Scientist: What is the target, and where does the binder sit?

Colleague: It is Hcp, a type VI secretion system component from Gammaproteobacteria. The site spans several strands, neighboring loops and the end of a helix.

Scientist: The target sequence is: MILVKFDKEIKGTSTVKGHEGWIEFNSYSLSIARHIQVQGADRDVGQAYMSELVLDKGADKTSPEFFIQSLVGKAFDKATIVVMHAAGAGKSSQKLLTIELVKPIVSSFSTCCAANCRPEEHISLNFVKINYKYNHFDGDIEKGSVEKSYDLIAKE

Our 78-residue starting minibinder is: SPRLRRDSEEFLRDLFREQGEYFSEEIQRDFRELFRQYYDDGDFDELYVQFMFRLRRVLPEEYRQEYQQRLLEILRNN

In silico complex, binder last:
């Protein structure tokens, strides 16, 4: 399960305790790479680059807002993406991964639909800073977390 | 800032010269106006995301990374 919140809020439909009104997404993707050029025995290591963060969901009540934001280009203060294990009966959902984006902007919105299917939507976010947090679990017990951040402008 | 203005004007001149087939006169004016809004305010985060938003609509993906990196370097040095 993937839940996302924007500041200033776009209201979703989540009923997950502690994440009420968050937006449910089916998947996210992000890639980070360096261009490496090999000349003879030497390597020439280029600058690191980071892709936009891509989100996928079925159409829901938030779809018109993402449509207009991709045209208007208003930056948000923050976006928070949480990857959760769905809890079994009587158990709380576990946060495995939290990604925070600073100054996210909806850079694209695309939609497609086959006949008799729910429309699918692809949303890309550009941003200035990312925080990447992983939570450790041993069974149902949270053992701790580790996190790292990167600011594209400060290069650290 | 006078340095930011100089570096930004040079960057835009190079961008429009190097990628001229994608930058009509109207598009060039839009990019110049974008940067003017931020010379005095110093909000580099906003300038960066607004530039990338516009660049995505004009320049094919394979060329964007070069200018992303050049803008980041200008912002880092100012």
């Amino acid at each position: 399960m993937i839940l996302v919140k924007f500041d200033k809020e776009i209201k979703g439909t989540s009923t997950v305790k502690g994440h009420e009104g968050w937006i449910e997404f089916n998947s996210y993707s992000l890639s980070i790479a360096r261009h490496i050029q090999v000349q003879g025995a030497d390597r020439d290591v280029g600058q690191a680059y980071m892709s936009e963060l891509v989100l996928d969901k079925g159409a829901d009540k938030t779809s018109p807002e993402f449509f207009i934001q991709s045209l208007v280009g208003k930056a948000f203060d923050k976006a928070t993406i949480v990857v959760m294990h769905a809890a079994g009966a009587g158990k709380s959902s576990q946060k495995l991964l939290t990604i925070e984006l600073v100054k996210p902007i909806v850079s694209s919105f695309s939609t497609c639909c086959a006949a008799n299917c729910r429309p699918e939507e692809h949303i890309s976010l550009n941003f200035v800073k990312i925080n990447y947090k992983y939570n450790h679990f041993d069974g149902d017990i949270e053992k701790g977390s580790v996190e790292k951040s990167y600011d594209l402008i400060a290069k650290e | 800032s006078p340095r930011l203005r100089r570096d930004s004007e040079e960057f835009l001149r190079d961008l429009f010269r190097e990628q001229g087939e994608y930058f009509s006169e109207e598009i060039q004016r839009d990019f110049r106006e974008l940067f003017r809004q931020y010379y005095d305010d110093g909000d580099f985060d906003e300038l960066y995301v607004q530039f990338m938003f516009r660049l995505r609509r004009v320049l094919p993906e394979e060329y964007r990374q070069e200018y992303q990196q050049r803008l980041l370097e200008i912002l880092r040095n100012n």

How are variants judged?

Colleague: Structures and binding changes alike are computed, not measured in the lab. Each variant is compared with the parent sequence, the best design so far, and its edits carry forward only if it scores better.

Scientist: What happens with isoleucine in place of the binder's Asp45?

Colleague: Predicted affinity is far lower. Asp45, in helix 3, rests against target Lys103 and Val128, and the variant has no reliable placement. A negative charge may suit this lysine-bearing patch.

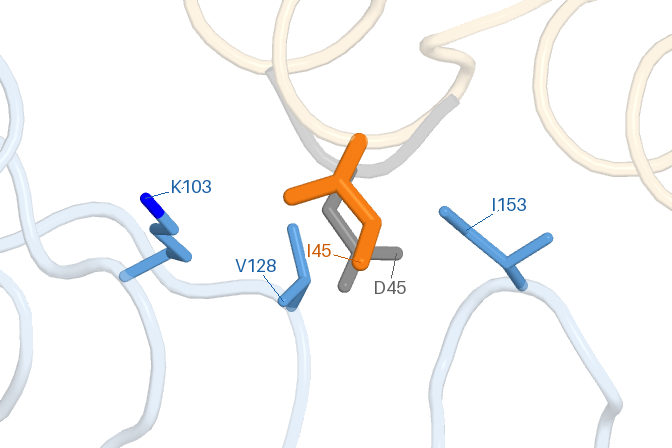
Isoleucine (orange) in place of Asp45 (gray), with target Lys103, Val128 and Ile153 (blue). Each close-up shows one of several predicted models, with close polar atoms joined by dashes; the text counts only contacts that most of the models share.

Scientist: And leucine in place of Asp45, with serine in place of Phe53?

Colleague: That is predicted to bind far worse, with no dependable pose. Phe53, also in helix 3, covers target Ser70, Gly73 and Ile105. Losing its ring or the aspartate's charge could be responsible.

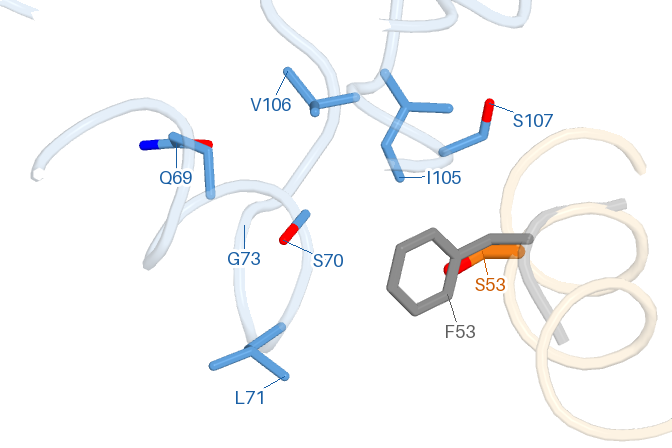
Serine in place of Phe53, near target Ser70, Gly73 and Ile105.

Scientist: What about asparagine in place of Phe44 and lysine in place of Glu46?

Colleague: The pair is far inferior by the score, and its placement is uncertain. In the parent's helix 3, Phe44 only grazes target Ile153, while Glu46 forms a salt bridge with target Lys103. Charge repulsion is plausible, though neither edit is isolated.

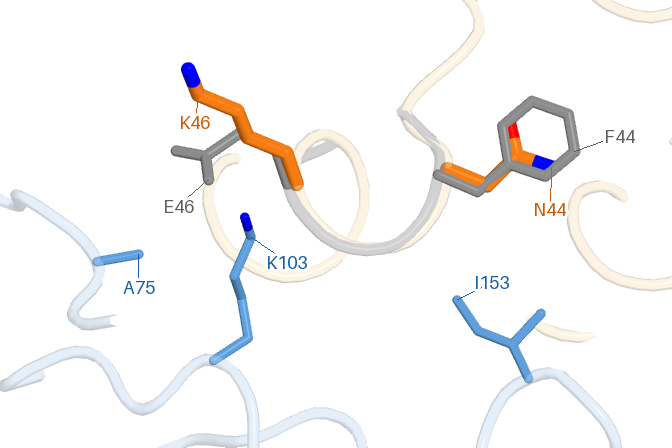
Asparagine in place of Phe44 and lysine in place of Glu46, overlaid on the parent's pose near target Lys103 and Ile153.

Scientist: Tyrosine in place of Phe53?

Colleague: The modelled interaction gets much stronger, and this becomes the parent sequence. The ring still lies against target Gly73 and Ile105, but the residue now hydrogen-bonds to the target backbone at Ser70, Leu71 and Gly73. The added hydroxyl probably satisfies exposed backbone groups where that helix ends. Binder Asp45 also gains a salt bridge to target Lys129, and binder Val49 a backbone hydrogen bond to target Asn126.

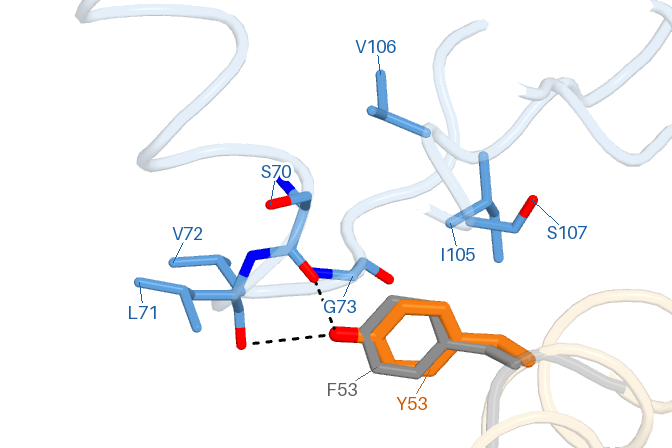
Tyrosine in place of Phe53, with target Ser70, Leu71, Gly73 and Ile105.

Scientist: How does phenylalanine in place of Val49 fare?

Colleague: It is predicted to destabilize the complex greatly. Val49, in helix 3, nestles among target Lys103, Ile105, Asn126, Phe127 and Val128. The variant finds no convincing pose, suggesting there is no room for a ring.

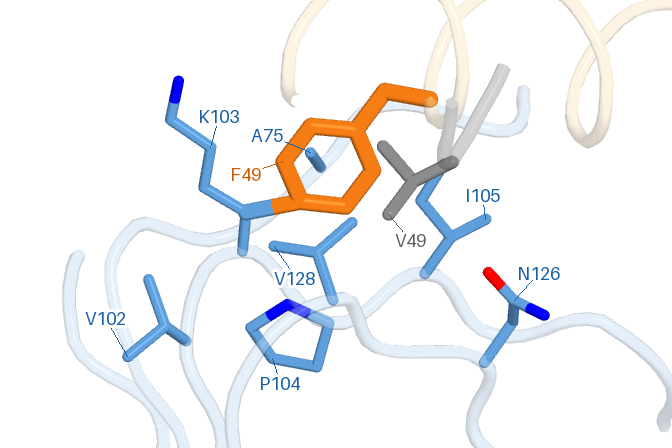
Phenylalanine in place of Val49, among target Lys103, Ile105 and Val128.

Scientist: And isoleucine in place of Val49?

Colleague: Predicted affinity is lower. Isoleucine keeps most of valine's packing but loses the contact with target Lys103 and the backbone bond to target Asn126. Binder Asp45 also loses its salt bridge. Even one extra carbon may nudge the helix out of position.

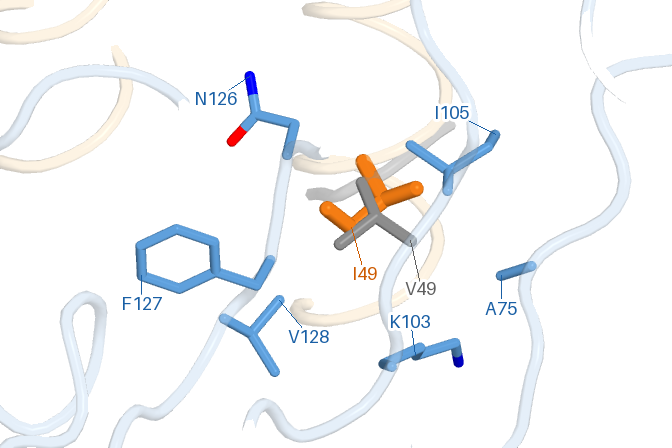
Isoleucine in place of Val49, among target Ile105, Asn126 and Phe127.

Scientist: Serine in place of Val49, with threonine in place of Arg57?

Colleague: This variant is predicted to bind far worse and cannot be placed reliably. Serine offers less nonpolar surface, and threonine is probably too short for arginine's hydrogen bonds from helix 3 to the backbone of target Ser70 and Ser107. Either loss could matter.

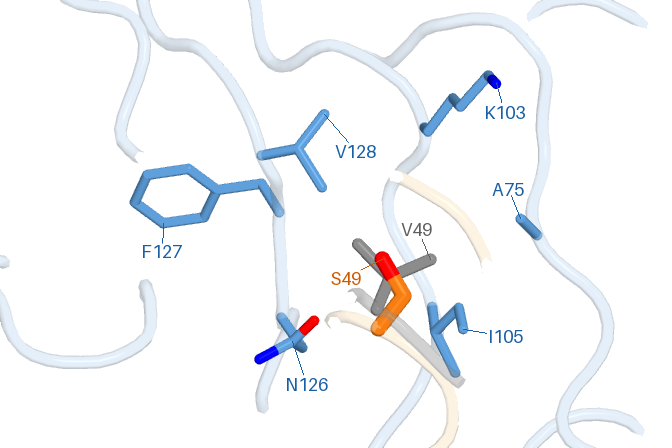
Serine in place of Val49, among target Ile105, Phe127 and Val128.

Scientist: What of lysine in place of Arg56 and proline in place of Gln65?

Colleague: Predicted affinity is higher, so both carry forward. Lys56, in helix 3, keeps the salt bridge to target Glu52 and the hydrogen bond to Ser108, and hydrogen-bonds to target Ser107, where arginine only packed. Pro65, in helix 4, touches target Tyr49 as glutamine did. Lysine's compact charged tip may fit the serines better, but the credit cannot be divided.

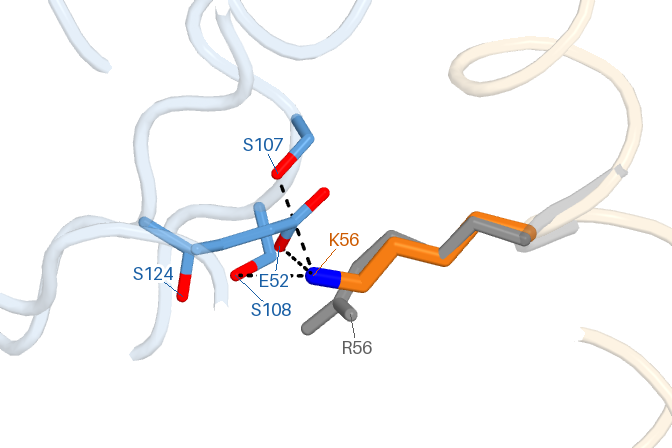
Lysine in place of Arg56, with target Glu52, Ser107 and Ser108.

Scientist: Arginine in place of Lys56, with glycine in place of Leu72?

Colleague: The modelled interaction gets weaker. Arginine gives up the hydrogen bond to target Ser107. In helix 4, Leu72 sits against target Leu152 and Ile153, whereas glycine scarcely reaches Ile153. Both losses may contribute, as may glycine's tendency to loosen helices.

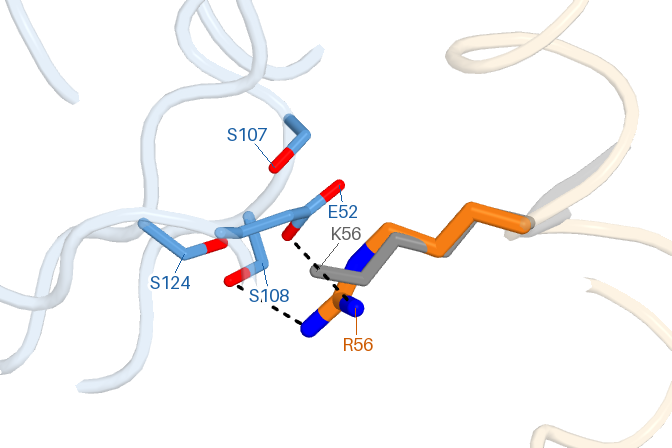
Arginine in place of Lys56, with target Glu52, Ser107 and Ser108.

Scientist: Glutamate in place of Gln50 and phenylalanine in place of Tyr53?

Colleague: Together they are inferior by the score. Gln50, in helix 3, hydrogen-bonds to the backbone of target Gly73 and leans on Ile105, while glutamate only brushes them. Phenylalanine still packs but lacks tyrosine's hydrogen bonds, again suggesting that this stretch of target backbone favors donors.

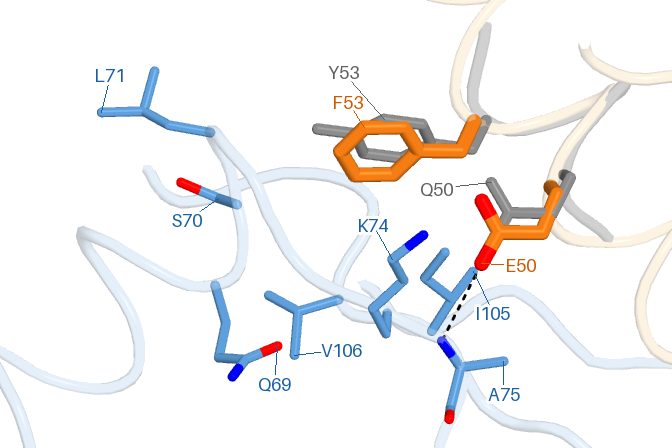
Glutamate in place of Gln50 and phenylalanine in place of Tyr53, near target Ser70, Leu71 and Ile105.

Scientist: How about arginine in place of Glu46 and phenylalanine in place of Leu75?

Colleague: Predicted affinity is much lower, with no trustworthy pose. Arginine puts a positive charge where glutamate paired with target Lys103, and phenylalanine adds bulk where helix 4 meets target Ile153. Either might disrupt the fit.

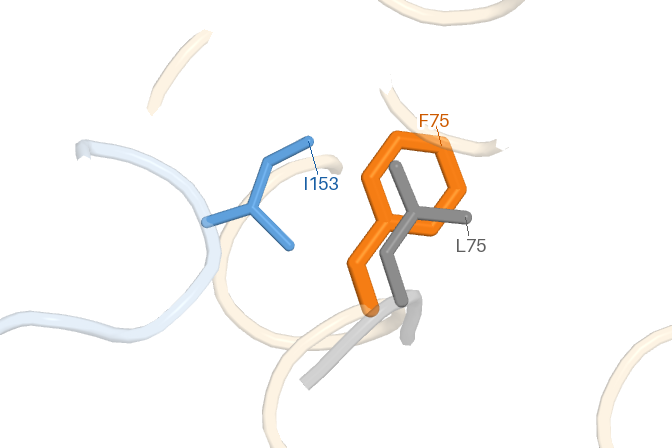
Phenylalanine in place of Leu75, beside target Ile153.

Scientist: Glutamine in place of Tyr48?

Colleague: The modelled interaction gets far weaker. Tyr48, in helix 3, lies across target Val128 and Leu152, and without it the binder's position is uncertain. Polar glutamine probably covers those hydrophobic side chains poorly.

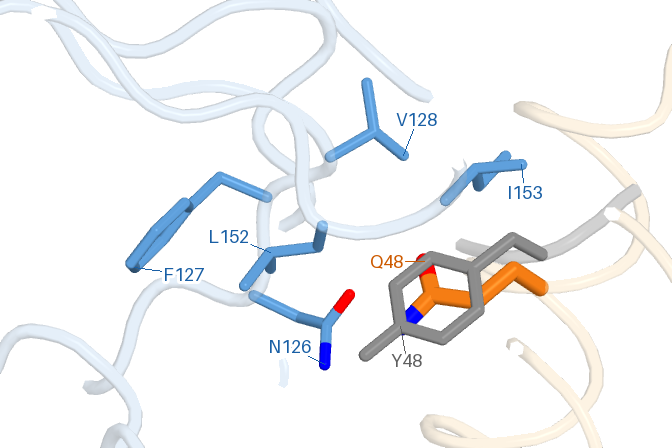
Glutamine in place of Tyr48, near target Val128 and Leu152.

Scientist: What does phenylalanine in place of Leu75 do alone?

Colleague: It is far inferior by the score. The ring contacts target Ile153 as leucine did, but binder Val49 loses touch with target Val128. The bulk may shift the binder, though these contacts hardly explain so large a drop.

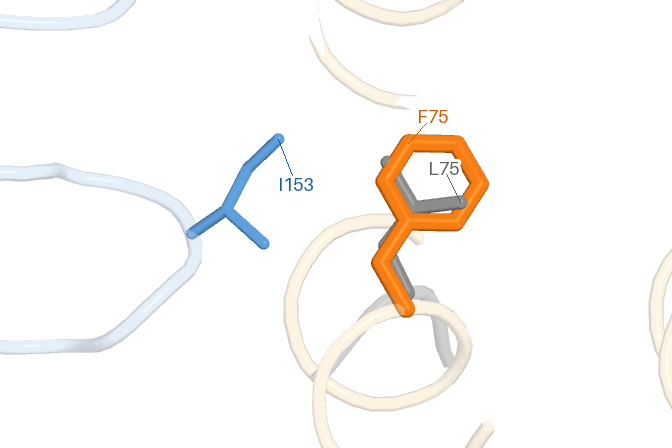
Phenylalanine in place of Leu75 as a single edit, beside target Ile153.

Scientist: Lysine in place of Asp43, with aspartate in place of Glu46?

Colleague: That is predicted to bind worse. Asp43, in a loop, has marginal contact with target Lys103, and lysine finds no steady partner. Asp46 keeps the salt bridge to that same target residue, while binder Pro65 loses contact with target Tyr49. Added positive charge or the shorter acid could be the cause.

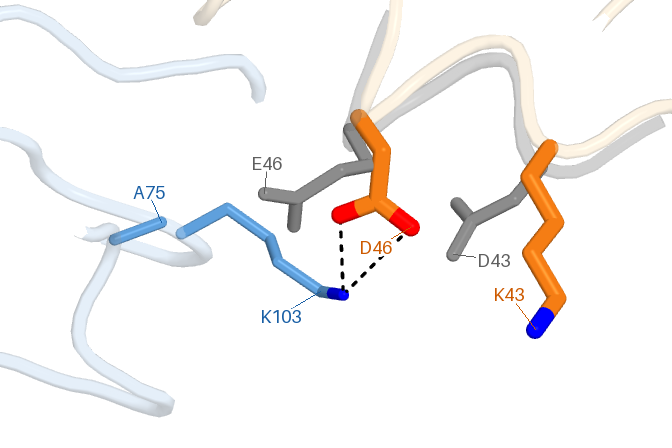
Lysine in place of Asp43 and aspartate in place of Glu46, near target Ala75 and Lys103.

Scientist: Histidine in place of Tyr53 and tryptophan in place of Lys56?

Colleague: They are predicted to destabilize the complex severely, leaving no clear pose. Histidine may fall short of the backbone groups that tyrosine reaches, and tryptophan cannot form lysine's salt bridge with target Glu52.

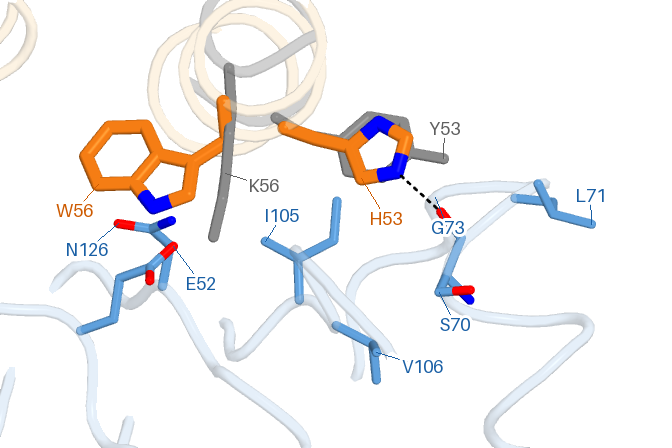
Histidine in place of Tyr53 and tryptophan in place of Lys56, near target Glu52, Ser70 and Gly73.

Scientist: And tyrosine in place of the binder's Val49?

Colleague: Predicted affinity falls sharply, and no reliable pose emerges. Like phenylalanine, tyrosine seems too large for valine's niche by target Ile105 and Asn126.

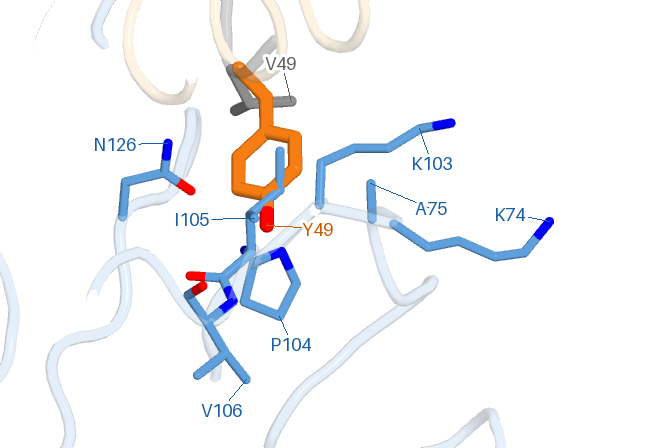
Tyrosine in place of Val49, overlaid on the parent's pose near target Lys103, Ile105 and Asn126.

Scientist: Suppose tyrosine in place of Val49 comes with aspartate in place of Arg76?

Colleague: This too is predicted to bind far worse, with its placement unresolved. Arg76, in helix 4, hydrogen-bonds to the backbone of target Leu152 and Ile153 but sits near positively charged target Lys155. Aspartate might ease that repulsion while sacrificing the bonds. Its effect is hidden, since the tyrosine alone causes a large drop.

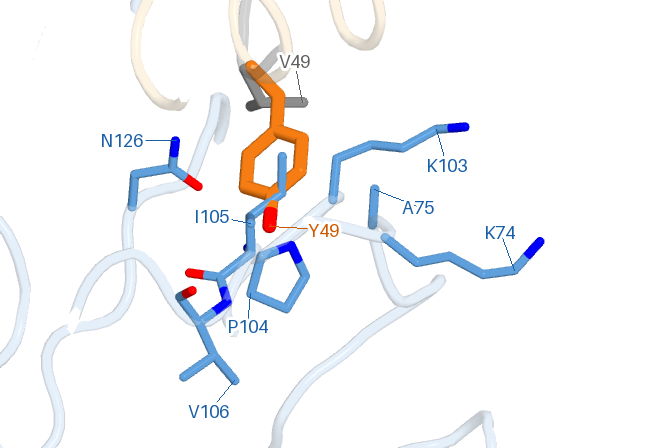
Tyrosine in place of Val49 in the paired variant, overlaid on the parent's pose near target Ile105 and Asn126.

Scientist: Lysine in place of Phe44 and glutamate in place of Gln69?

Colleague: The variant is superior by the score and becomes the parent sequence. Position 44 still only skims target Ile153, and position 69, in helix 4, still rests on target Gln47. Binder Arg76 gains contact with target Ala154, but the contacts do not clearly explain the improvement.

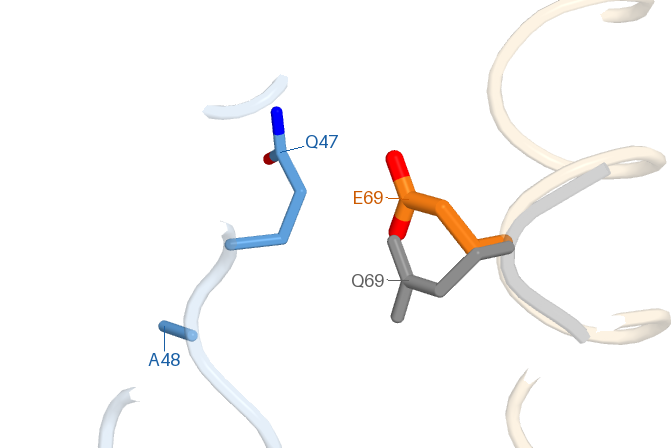
Glutamate in place of binder Gln69, beside target Gln47 and Ala48.

Scientist: Arginine in place of Lys44, with methionine in place of Leu75?

Colleague: The modelled interaction gets weaker. Both positions meet target Ile153 much as before, while binder Arg76 loses target Ala154 and lies close to the like charge of target Lys155. That shift may contribute, but it cannot be assigned to either edit.

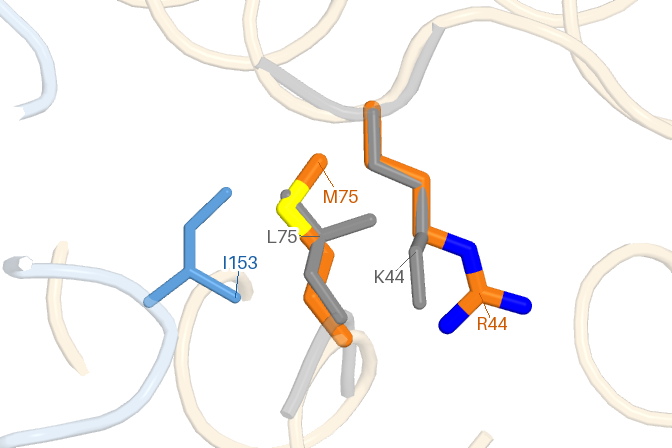
Arginine in place of Lys44 and methionine in place of Leu75, beside target Ile153.

Scientist: Which design is best overall?

Colleague: The one carrying Lys44, Tyr53, Lys56, Pro65 and Glu69. It is predicted to bind far better than the start, with a confidently modelled interface. Its sequence is: SPRLRRDSEEFLRDLFREQGEYFSEEIQRDFRELFRQYYDDGDKDELYVQFMYRLKRVLPEEYRPEYQERLLEILRNN

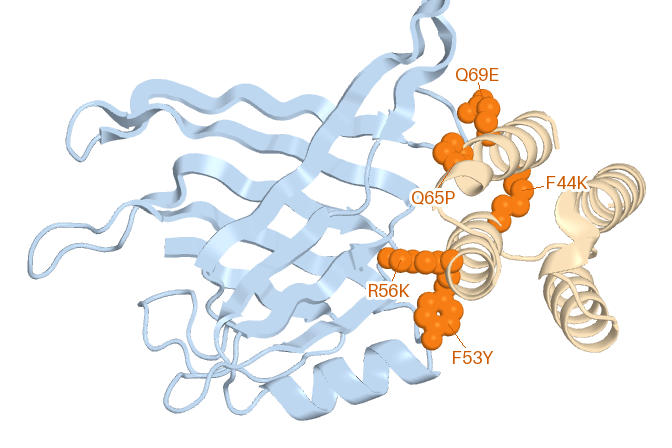
The final complex, with the target pale blue, the binder pale orange and side chains that differ from the start as orange spheres.

Scientist: So what does this target want from a binder?

Colleague: The predictions favor a closely fitted helix 3. Tyrosine at 53, the clearest single gain, combines ring packing with hydrogen bonds to the target backbone, which binder Gln50 and Arg57 also reach. Position 49 favors a small, nonpolar valine, and 48 an aromatic ring. Acids at 45 and 46 meet target Lys129 and Lys103, while lysine at 56 meets target Glu52. On helix 4, leucines at 72 and 75 and arginine at 76 hold the target loop around Ile153.

The predictions argue against enlarging Val49, and against isoleucine at 45, glutamine at 48 or phenylalanine at 75. Positive charge at 43 or 46 and glycine at 72 also look unfavorable, though that evidence comes only from paired edits.